# Side-chain replacements in a minibinder against an Aspergillus CBM-cenC domain-containing protein

The target, an Aspergillus CBM-cenC domain-containing protein (possibly a single domain of it): MPCNVINNPSFETGALDGWYASTGNVANIVQGTIAHAGNYYLDVTGTAEVPQVSVAQDLYWLDDENEHTLTLWVRVADPIPSTGHCEVSAYLGEDPEAGAIASDFVWHADEWIQLTGSIQPLARDLTLHFIGSCVDAGKEVPAHILFDDVVLSDC

The starting 93-residue minibinder: GFYYFVQVKVVVKGGKPKYKPFSLEIISKSKEKVEKLYKRVKEKEVETIEEIIEILEETLKDMEEDGLDKKMPNTYKHLKELLEEFKKLLAEQ

Computed backbone of the complex, before any changes:
């Protein structure tokens, strides 16, 4: 049994393959040298109507008796003004509080940061969610978040 | 779930052009600690570099005690860098 339960974890198939974004987002697999590893990364953009980035993968047959460790790399693609920041977070299941795994803030674009956390799954079939939100001077603005190298493992 | 977070825009009073406005972040697992520091910043509007350093040092200590330095390493790194920047500015006074 593979340690990493994530399907298409580094996006190297060149397609979404198990990943999906919220209806108001624009999600693409992009080939480019800025990828954290390999050649591809997931590029997700919010809009004025739906500024928050939300991507997910449905997971099956989780070993819900074991703690799982999540790591992923995230990057804010567009410059962040001095009055702004983004938050990136991850949760497992449909309750963001009960399923919270990890959260961190980003003040600088053009660098990859690692998001990390642990959780014991509450069920065997759950959806893994990543959320990216950006504000400028206290007002929500469309986020533009890149993702790469996702690992969820109980090994 | 993991923490309480506030961000406050601050300006060092009487500062030269190099003391441009910035955001000061306060974070802890304790709502009481965050509210206490936020009230201190908001009521005083942070007048000195020394006061900024004190708030940053207390926030970093709270993060370390709460384990947030490991759970939110990018935020922790940001606050440490900000602290070193203000220590450098203090030495230039």
């Amino acid at each position: 049994m593979p340690c990493n339960v994530i399907n298409n974890p580094s996006f190297e198939t060149g397609a979404l393959d198990g990943w999906y974004a919220s209806t108001g987002n624009v999600a693409n697999i992009v080939q480019g040298t800025i990828a954290h590893a390999g050649n591809y990364y997931l590029d997700v953009t919010g809009t004025a109507e739906v500024p928050q980035v939300s991507v997910a993968q449905d997971l099956y047959w989780l070993d819900d008796e074991n703690e799982h460790t999540l790591t992923l790399w995230v990057r804010v693609a567009d410059p962040i003004p001095s009055t702004g920041h983004c938050e990136v977070s991850a949760y497992l299941g449909e309750d963001p509080e009960a399923g919270a795994i990890a959260s961190d803030f980003v003040w600088h674009a053009d660098e990859w940061i690692q998001l990390t956390g642990s959780i014991q799954p509450l069920a065997r079939d759950l959806t893994l969610h990543f959320i990216g939100s950006c504000v400028d001077a206290g007002k929500e603005v469309p986020a533009h978040i890149l993702f790469d190298d996702v690992v969820l493992s109980d090994c | 779930g993991f923490y309480y977070f506030v961000q406050v825009k601050v300006v060092v009073k009487g500062g030269k052009p190099k003391y441009k406005p910035f955001s000061l972040e306060i974070i802890s697992k304790s709502k009481e600690k965050v509210e206490k520091l936020y009230k201190r910043v908001k009521e005083k509007e942070v007048e000195t570099i020394e006061e900024i350093i004190e708030i940053l040092e207390e926030t970093l200590k709270d993060m370390e005690e709460d384990g947030l330095d490991k759970k939110m390493p990018n935020t922790y790194k940001h606050l440490k860098e900000l602290l070193e920047e203000f220590k450098k500015l203090l030495a230039e006074q």

The target site combined strand residues, notably His85, Glu87, Ser103, Asp104, Phe105 and Ile113, with loop residues such as Ser82, Thr83, Glu97 and Trp107. The binder faced it with two strands, nearby loops and its third helix. Below, residues numbered 82 or higher are the target's, and the rest are the binder's. All structures were computed, and all outcomes were predicted from their interfaces rather than measured.

## Trial 1: p.Met72Leu

Met72, in a binder loop, lay against the target's Ser103, Asp104 and Phe105. With p.Met72Leu, recognition of the target was predicted to deteriorate relative to the starting design.

Leucine kept only the Asp104 contact. Phe5 gained packing on Trp107, but hydrogen bonds from Tyr3 to Glu87 and Ser103, and from Thr75 to the Phe105 backbone, disappeared. Flexible, unbranched methionine probably followed this strand better.

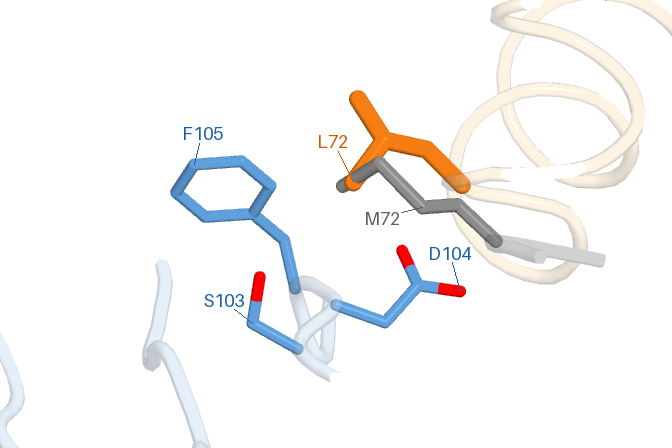
The p.Met72Leu replacement beside target Ser103, Asp104 and Phe105, with the old side chain gray, the new one orange and target residues blue. Here and below, any dashes link polar atoms that lie close in one sampled model; some don't hold up in repeat predictions, and the text doesn't count them.

## Trial 2: p.Ser23Asn and p.Lys39Glu

Ser23, on the second strand, grazed the target's Ser82, while Lys39, on the first helix, had no steady target contact. Once the binder acquired both replacements, the complex was predicted to be more stable, and this became the running best.

Asn23 brushed Thr83 as well as Ser82, and Glu39 made no steady contact. So small a change did not explain the gain, and neither replacement could be credited alone.

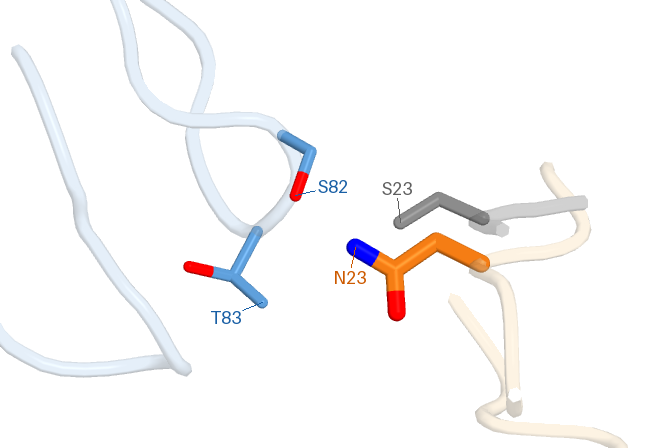
The p.Ser23Asn replacement beside target Ser82 and Thr83.

## Trial 3: p.Pro73Ala

Pro73, at the start of the third helix, lightly touched the target's Asp104. For the p.Pro73Ala variant, predicted binding deteriorated, and the running best stood.

Alanine has the backbone NH that proline lacks, and its backbone hydrogen-bonded to Asp104. Proline's rigid ring may have been worth more than that bond, by holding the start of the helix in shape.

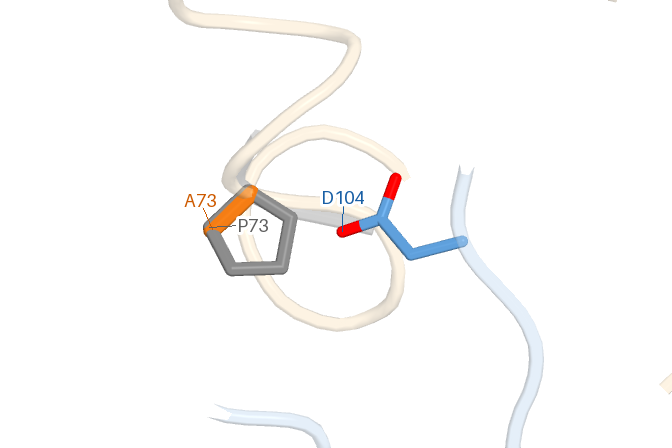
The p.Pro73Ala replacement beside target Asp104.

## Trial 4: p.Tyr3Gln and p.Lys71Leu

Both positions lay in binder loops: Tyr3 hydrogen-bonded to the target's Glu87 and packed against Phe105, while Lys71 skimmed Ser103 and Thr116. The pair was evaluated for its effect on binding, and the prediction was unfavorable.

Gln3 merely brushed Ser103, and Leu71 kept lysine's faint contacts. Losing tyrosine's ring and hydroxyl was the likelier cause, though it was not isolated.

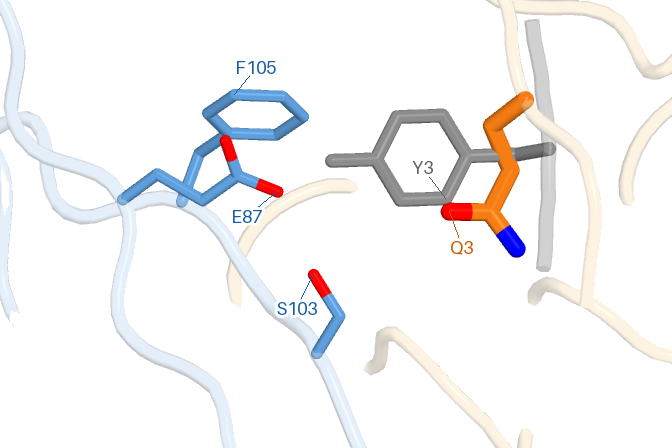
The p.Tyr3Gln replacement beside target Glu87, Ser103 and Phe105.

## Trial 5: p.Pro73Tyr and p.His78Tyr

On the third helix, Pro73 grazed the target's Asp104 and His78 rested against Trp107. For the double-tyrosine variant, the modelled interface bound worse.

Tyr78 still packed on Trp107, and the Tyr73 backbone bonded to Asp104. Thr75 gained a hydrogen bond to Trp107, while Met72 lost Ser103. As with alanine, removing the proline may have cost more than the new bonds returned, although Tyr78 could also have contributed.

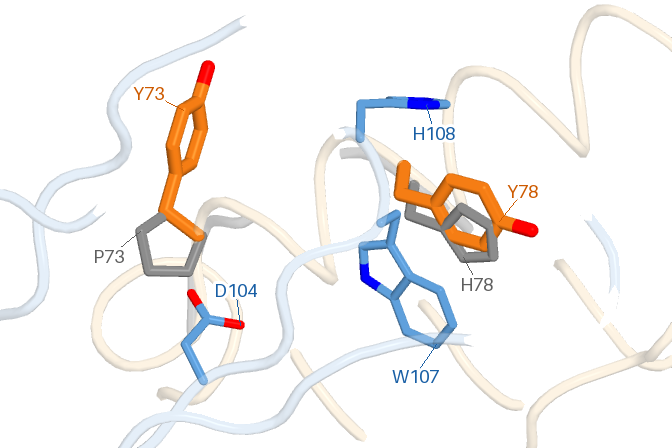
The p.His78Tyr and p.Pro73Tyr replacements beside target Asp104, Trp107 and His108.

## Trial 6: p.Phe5Leu

Phe5, on the first strand, packed against the target's Phe105. With p.Phe5Leu, recognition was predicted to weaken.

Leucine still reached Phe105, so the contacts alone did not explain the loss. A broad, flat ring plausibly suited this aromatic patch better than a smaller, branched side chain.

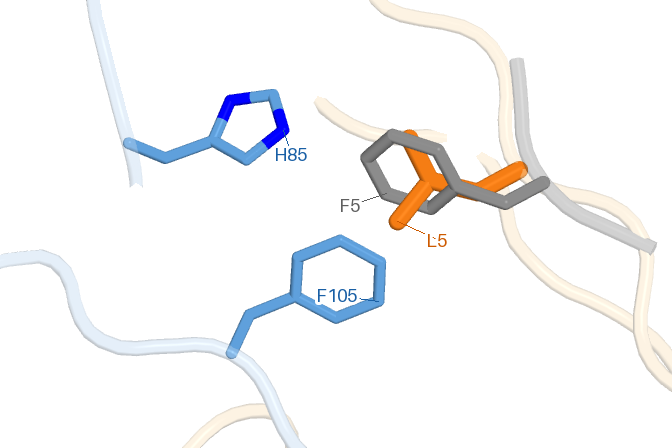
The p.Phe5Leu replacement beside target His85 and Phe105.

## Trial 7: p.Gln7Ser

Gln7, on the first strand, had hydrogen-bonded to the target's His85 at the start, but in the running best it only brushed His85 and Trp107. With p.Gln7Ser added, the computed complex was more stable, and the replacement was carried forward.

Ser7 grazed only His85, while Asn23 gained a hydrogen bond to the Thr83 backbone. A shorter side chain may have let the binder's strands settle more snugly against the target.

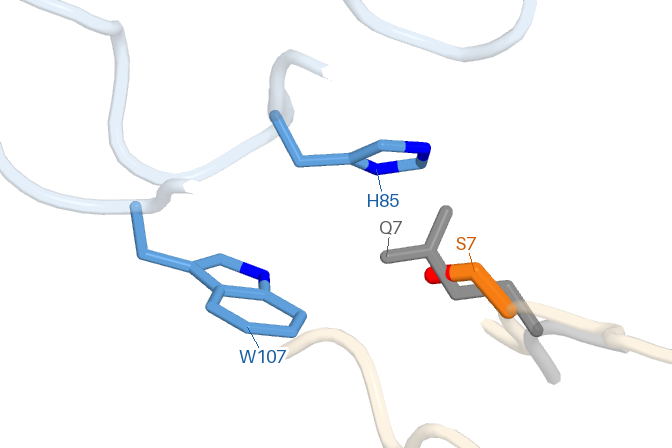
The p.Gln7Ser replacement beside target His85 and Trp107.

## Trial 8: p.Phe2Ile and p.His78Ile

Phe2, in the N-terminal loop, made marginal contact with the target's Ala100, and His78 packed against Trp107. For this variant, predicted binding deteriorated sharply.

The binder could not be placed on the target with confidence, so no new contacts could be read and neither replacement could be singled out.

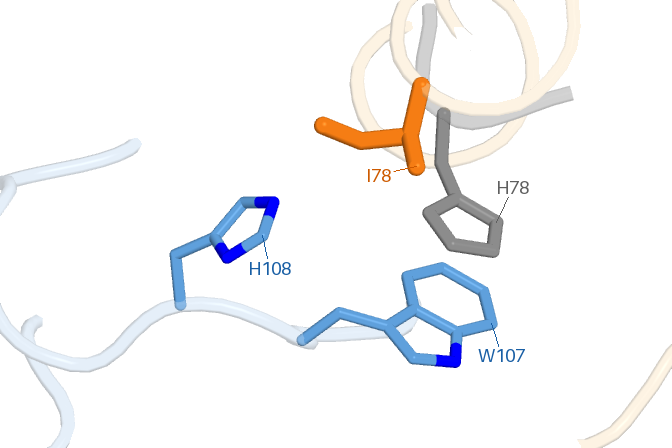
The p.His78Ile replacement beside target Trp107 and His108.

## Trial 9: p.Lys71Asn and p.His78Ala

Lys71 skimmed the target's Ser103 and Thr116, and His78 lay on Trp107. When the two replacements were evaluated together, the prediction was strongly unfavorable.

Both new residues kept the old partners. Elsewhere, Tyr3 gained packing on Ser103 and Phe22 on Ser82, and Glu25 bonded to His85, which Phe5 left. Alanine's methyl group probably covered tryptophan less well than histidine's ring, but Asn71 may have shared the blame.

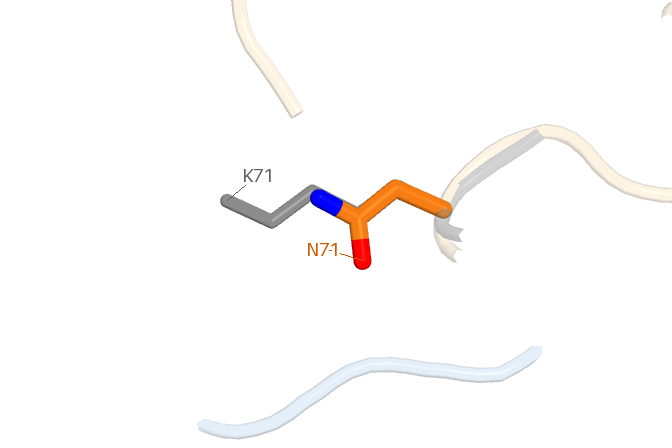
The p.Lys71Asn replacement, with no target residue close enough to be drawn.

## Trial 10: p.Tyr3Leu and p.Glu25Asp

Tyr3 hydrogen-bonded to the target's Glu87 and Ser103 and packed on Phe105. Glu25, on the second strand, bonded to and lay against Trp107. For this variant, the modelled interface bound far worse.

Asp25 preserved both interactions with Trp107, and Ile27 picked up Phe105, but Leu3 had no steady contact. That pointed toward position 3, where leucine offered neither a ring nor a hydroxyl, without clearing the shorter acid.

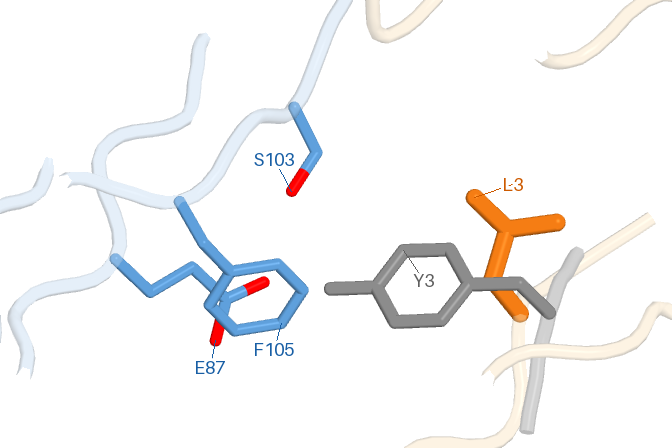
The p.Tyr3Leu replacement beside target Glu87, Ser103 and Phe105.

## Trial 11: p.Asn23Ile and p.Asn74Gly

Asn23 packed on the target's Thr83 and bonded to its backbone. Asn74, on the third helix, bonded to Asp104 through its own backbone and to the Phe105 backbone through its side chain, and leaned on Ile113. With both replaced, recognition was predicted to deteriorate greatly.

Gly74 kept only the Asp104 bond. Ile23 still packed on Thr83 and formed a backbone-to-backbone bond with Ser82, which Phe22 now also touched. Glu25 traded its Trp107 bond for bonding and packing with His85, and Phe5 lost His85. Removing both amides probably cost anchors on the target's backbone, in unknown shares.

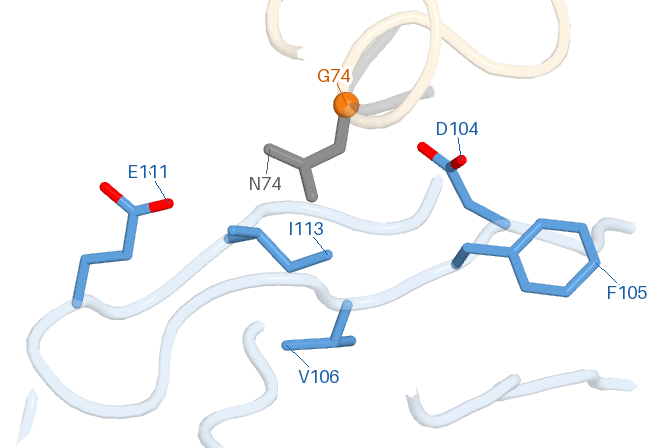
The p.Asn74Gly replacement beside target Asp104, Phe105, Val106, Glu111 and Ile113.

## Trial 12: p.Pro21Thr and p.Glu47Phe

Neither Pro21, on the second strand, nor Glu47, in a loop, touched the target steadily. Once the binder acquired both replacements, the complex was predicted to be more stable, and they joined the running best.

Neither new residue made steady contact, so the interface offered no explanation. Threonine suits strands better than proline and may have steadied the fold, but its effect was not separated from that of Phe47.

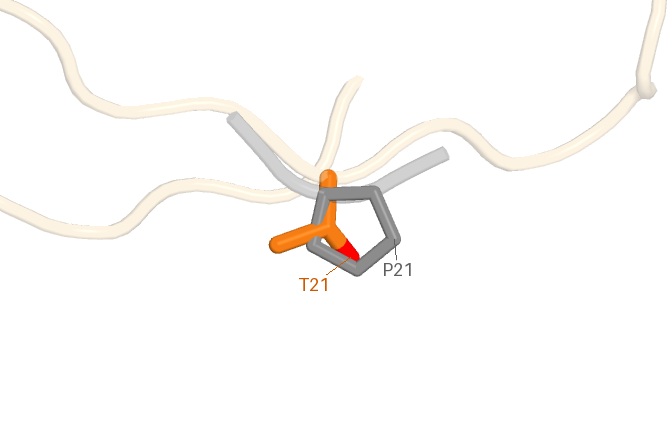
The p.Pro21Thr replacement, with no target residue close enough to be drawn.

## Trial 13: p.Phe2Lys and p.Glu25Trp

Phe2 now packed against the target's Glu97, and Glu25 still bonded to and lay against Trp107. For this variant, predicted binding fell steeply.

Lys2 only grazed Glu97 despite their opposite charges, and Trp25 packed on Trp107 without the hydrogen bond. Tryptophan cannot accept a bond from an indole NH as a carboxylate can, so this loss, the lighter contact at position 2, or both may have mattered.

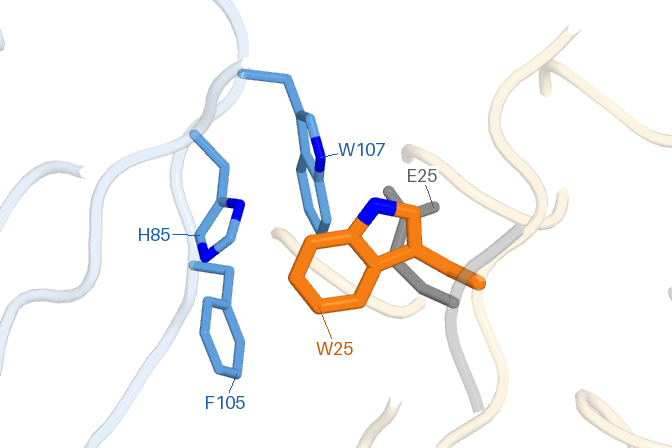
The p.Glu25Trp replacement beside target His85, Phe105 and Trp107.

## Trial 14: p.Phe5Leu and p.Ser7Asn

Phe5 by now spanned the target's His85, Phe105 and Trp107, while Ser7 brushed His85. Evaluated for its effect on binding, the pair drew a strongly unfavorable prediction.

Leu5 kept only His85, and Asn7 had no steady contact. Tyr3 lost its bonds to Glu87 and Ser103, and Met72 came off Ser103. Leucine had already fared worse alone, suggesting again that the ring mattered, and asparagine's extra bulk may have added to the loss.

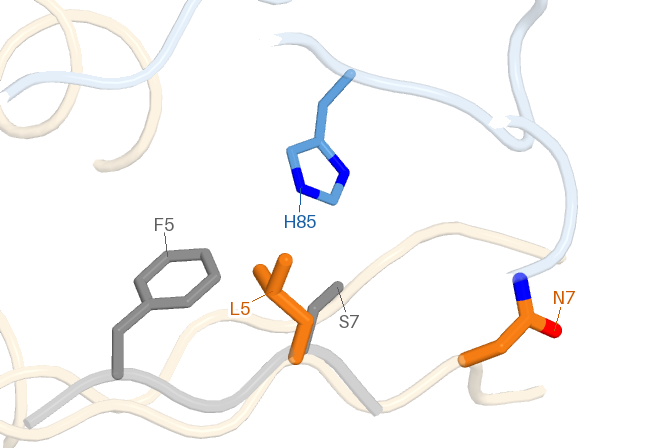
The p.Phe5Leu and p.Ser7Asn replacements beside target His85, with the old binder laid onto the new pose.

## Trial 15: p.Tyr3Ser and p.Met72Tyr

Tyr3 bonded to the target's Glu87 and Ser103 and packed on Ser103 and Phe105, while Met72 lay along Ser103, Asp104 and Phe105. For this variant, the computed interface bound much worse.

Ser3 had no steady contact, and Tyr72, like leucine earlier, missed Phe105. Glu25 gained packing there but lost its Trp107 bond, and Asn23 and Thr75 lost their bonds to the target's backbone. Serine's hydroxyl probably fell short and tyrosine probably fitted position 72 poorly, though neither effect was isolated.

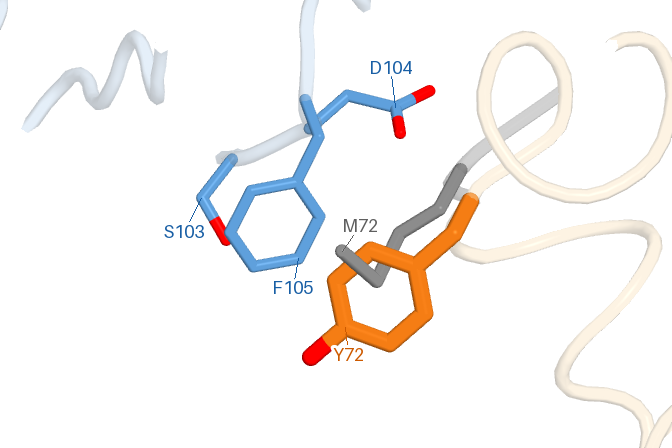
The p.Met72Tyr replacement beside target Ser103, Asp104 and Phe105.

## The final design

The best design overall carried p.Gln7Ser, p.Pro21Thr, p.Ser23Asn, p.Lys39Glu and p.Glu47Phe. It was predicted to bind far better than the start, with a confidently modelled interface.

Its sequence: GFYYFVSVKVVVKGGKPKYKTFNLEIISKSKEKVEKLYERVKEKEVFTIEEIIEILEETLKDMEEDGLDKKMPNTYKHLKELLEEFKKLLAEQ

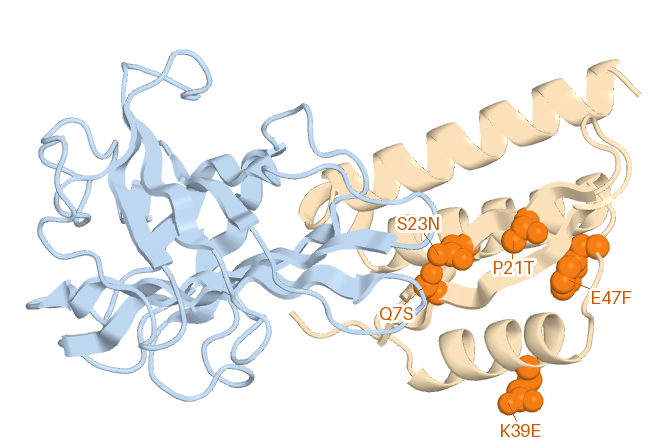
The whole final complex, with the target pale blue, the binder pale orange and side chains that differ from the start as orange spheres.

## What this target wants from a binder

The predictions favored covering the target's aromatic patch with Phe5 across His85, Phe105 and Trp107, flexible Met72 along Ser103 to Phe105, and His78 on Trp107. At the edge, Phe2 rested on Glu97.

They also favored well-placed polar groups: Tyr3 reaching Glu87 and Ser103, Glu25 bonding to Trp107, Asn23 to the Thr83 backbone, and Asn74 and Thr75 holding Asp104 and the Phe105 backbone. Small serine suited position 7, and proline suited position 73.

The clearest changes to avoid were leucine at 5 or 72 and trading Pro73 for a backbone hydrogen bond. Replacements at 2, 3, 25, 71, 74 and 78 were disfavored too, but were only tried in pairs. The predicted gains came from the rim and beyond, with the core side chains left intact.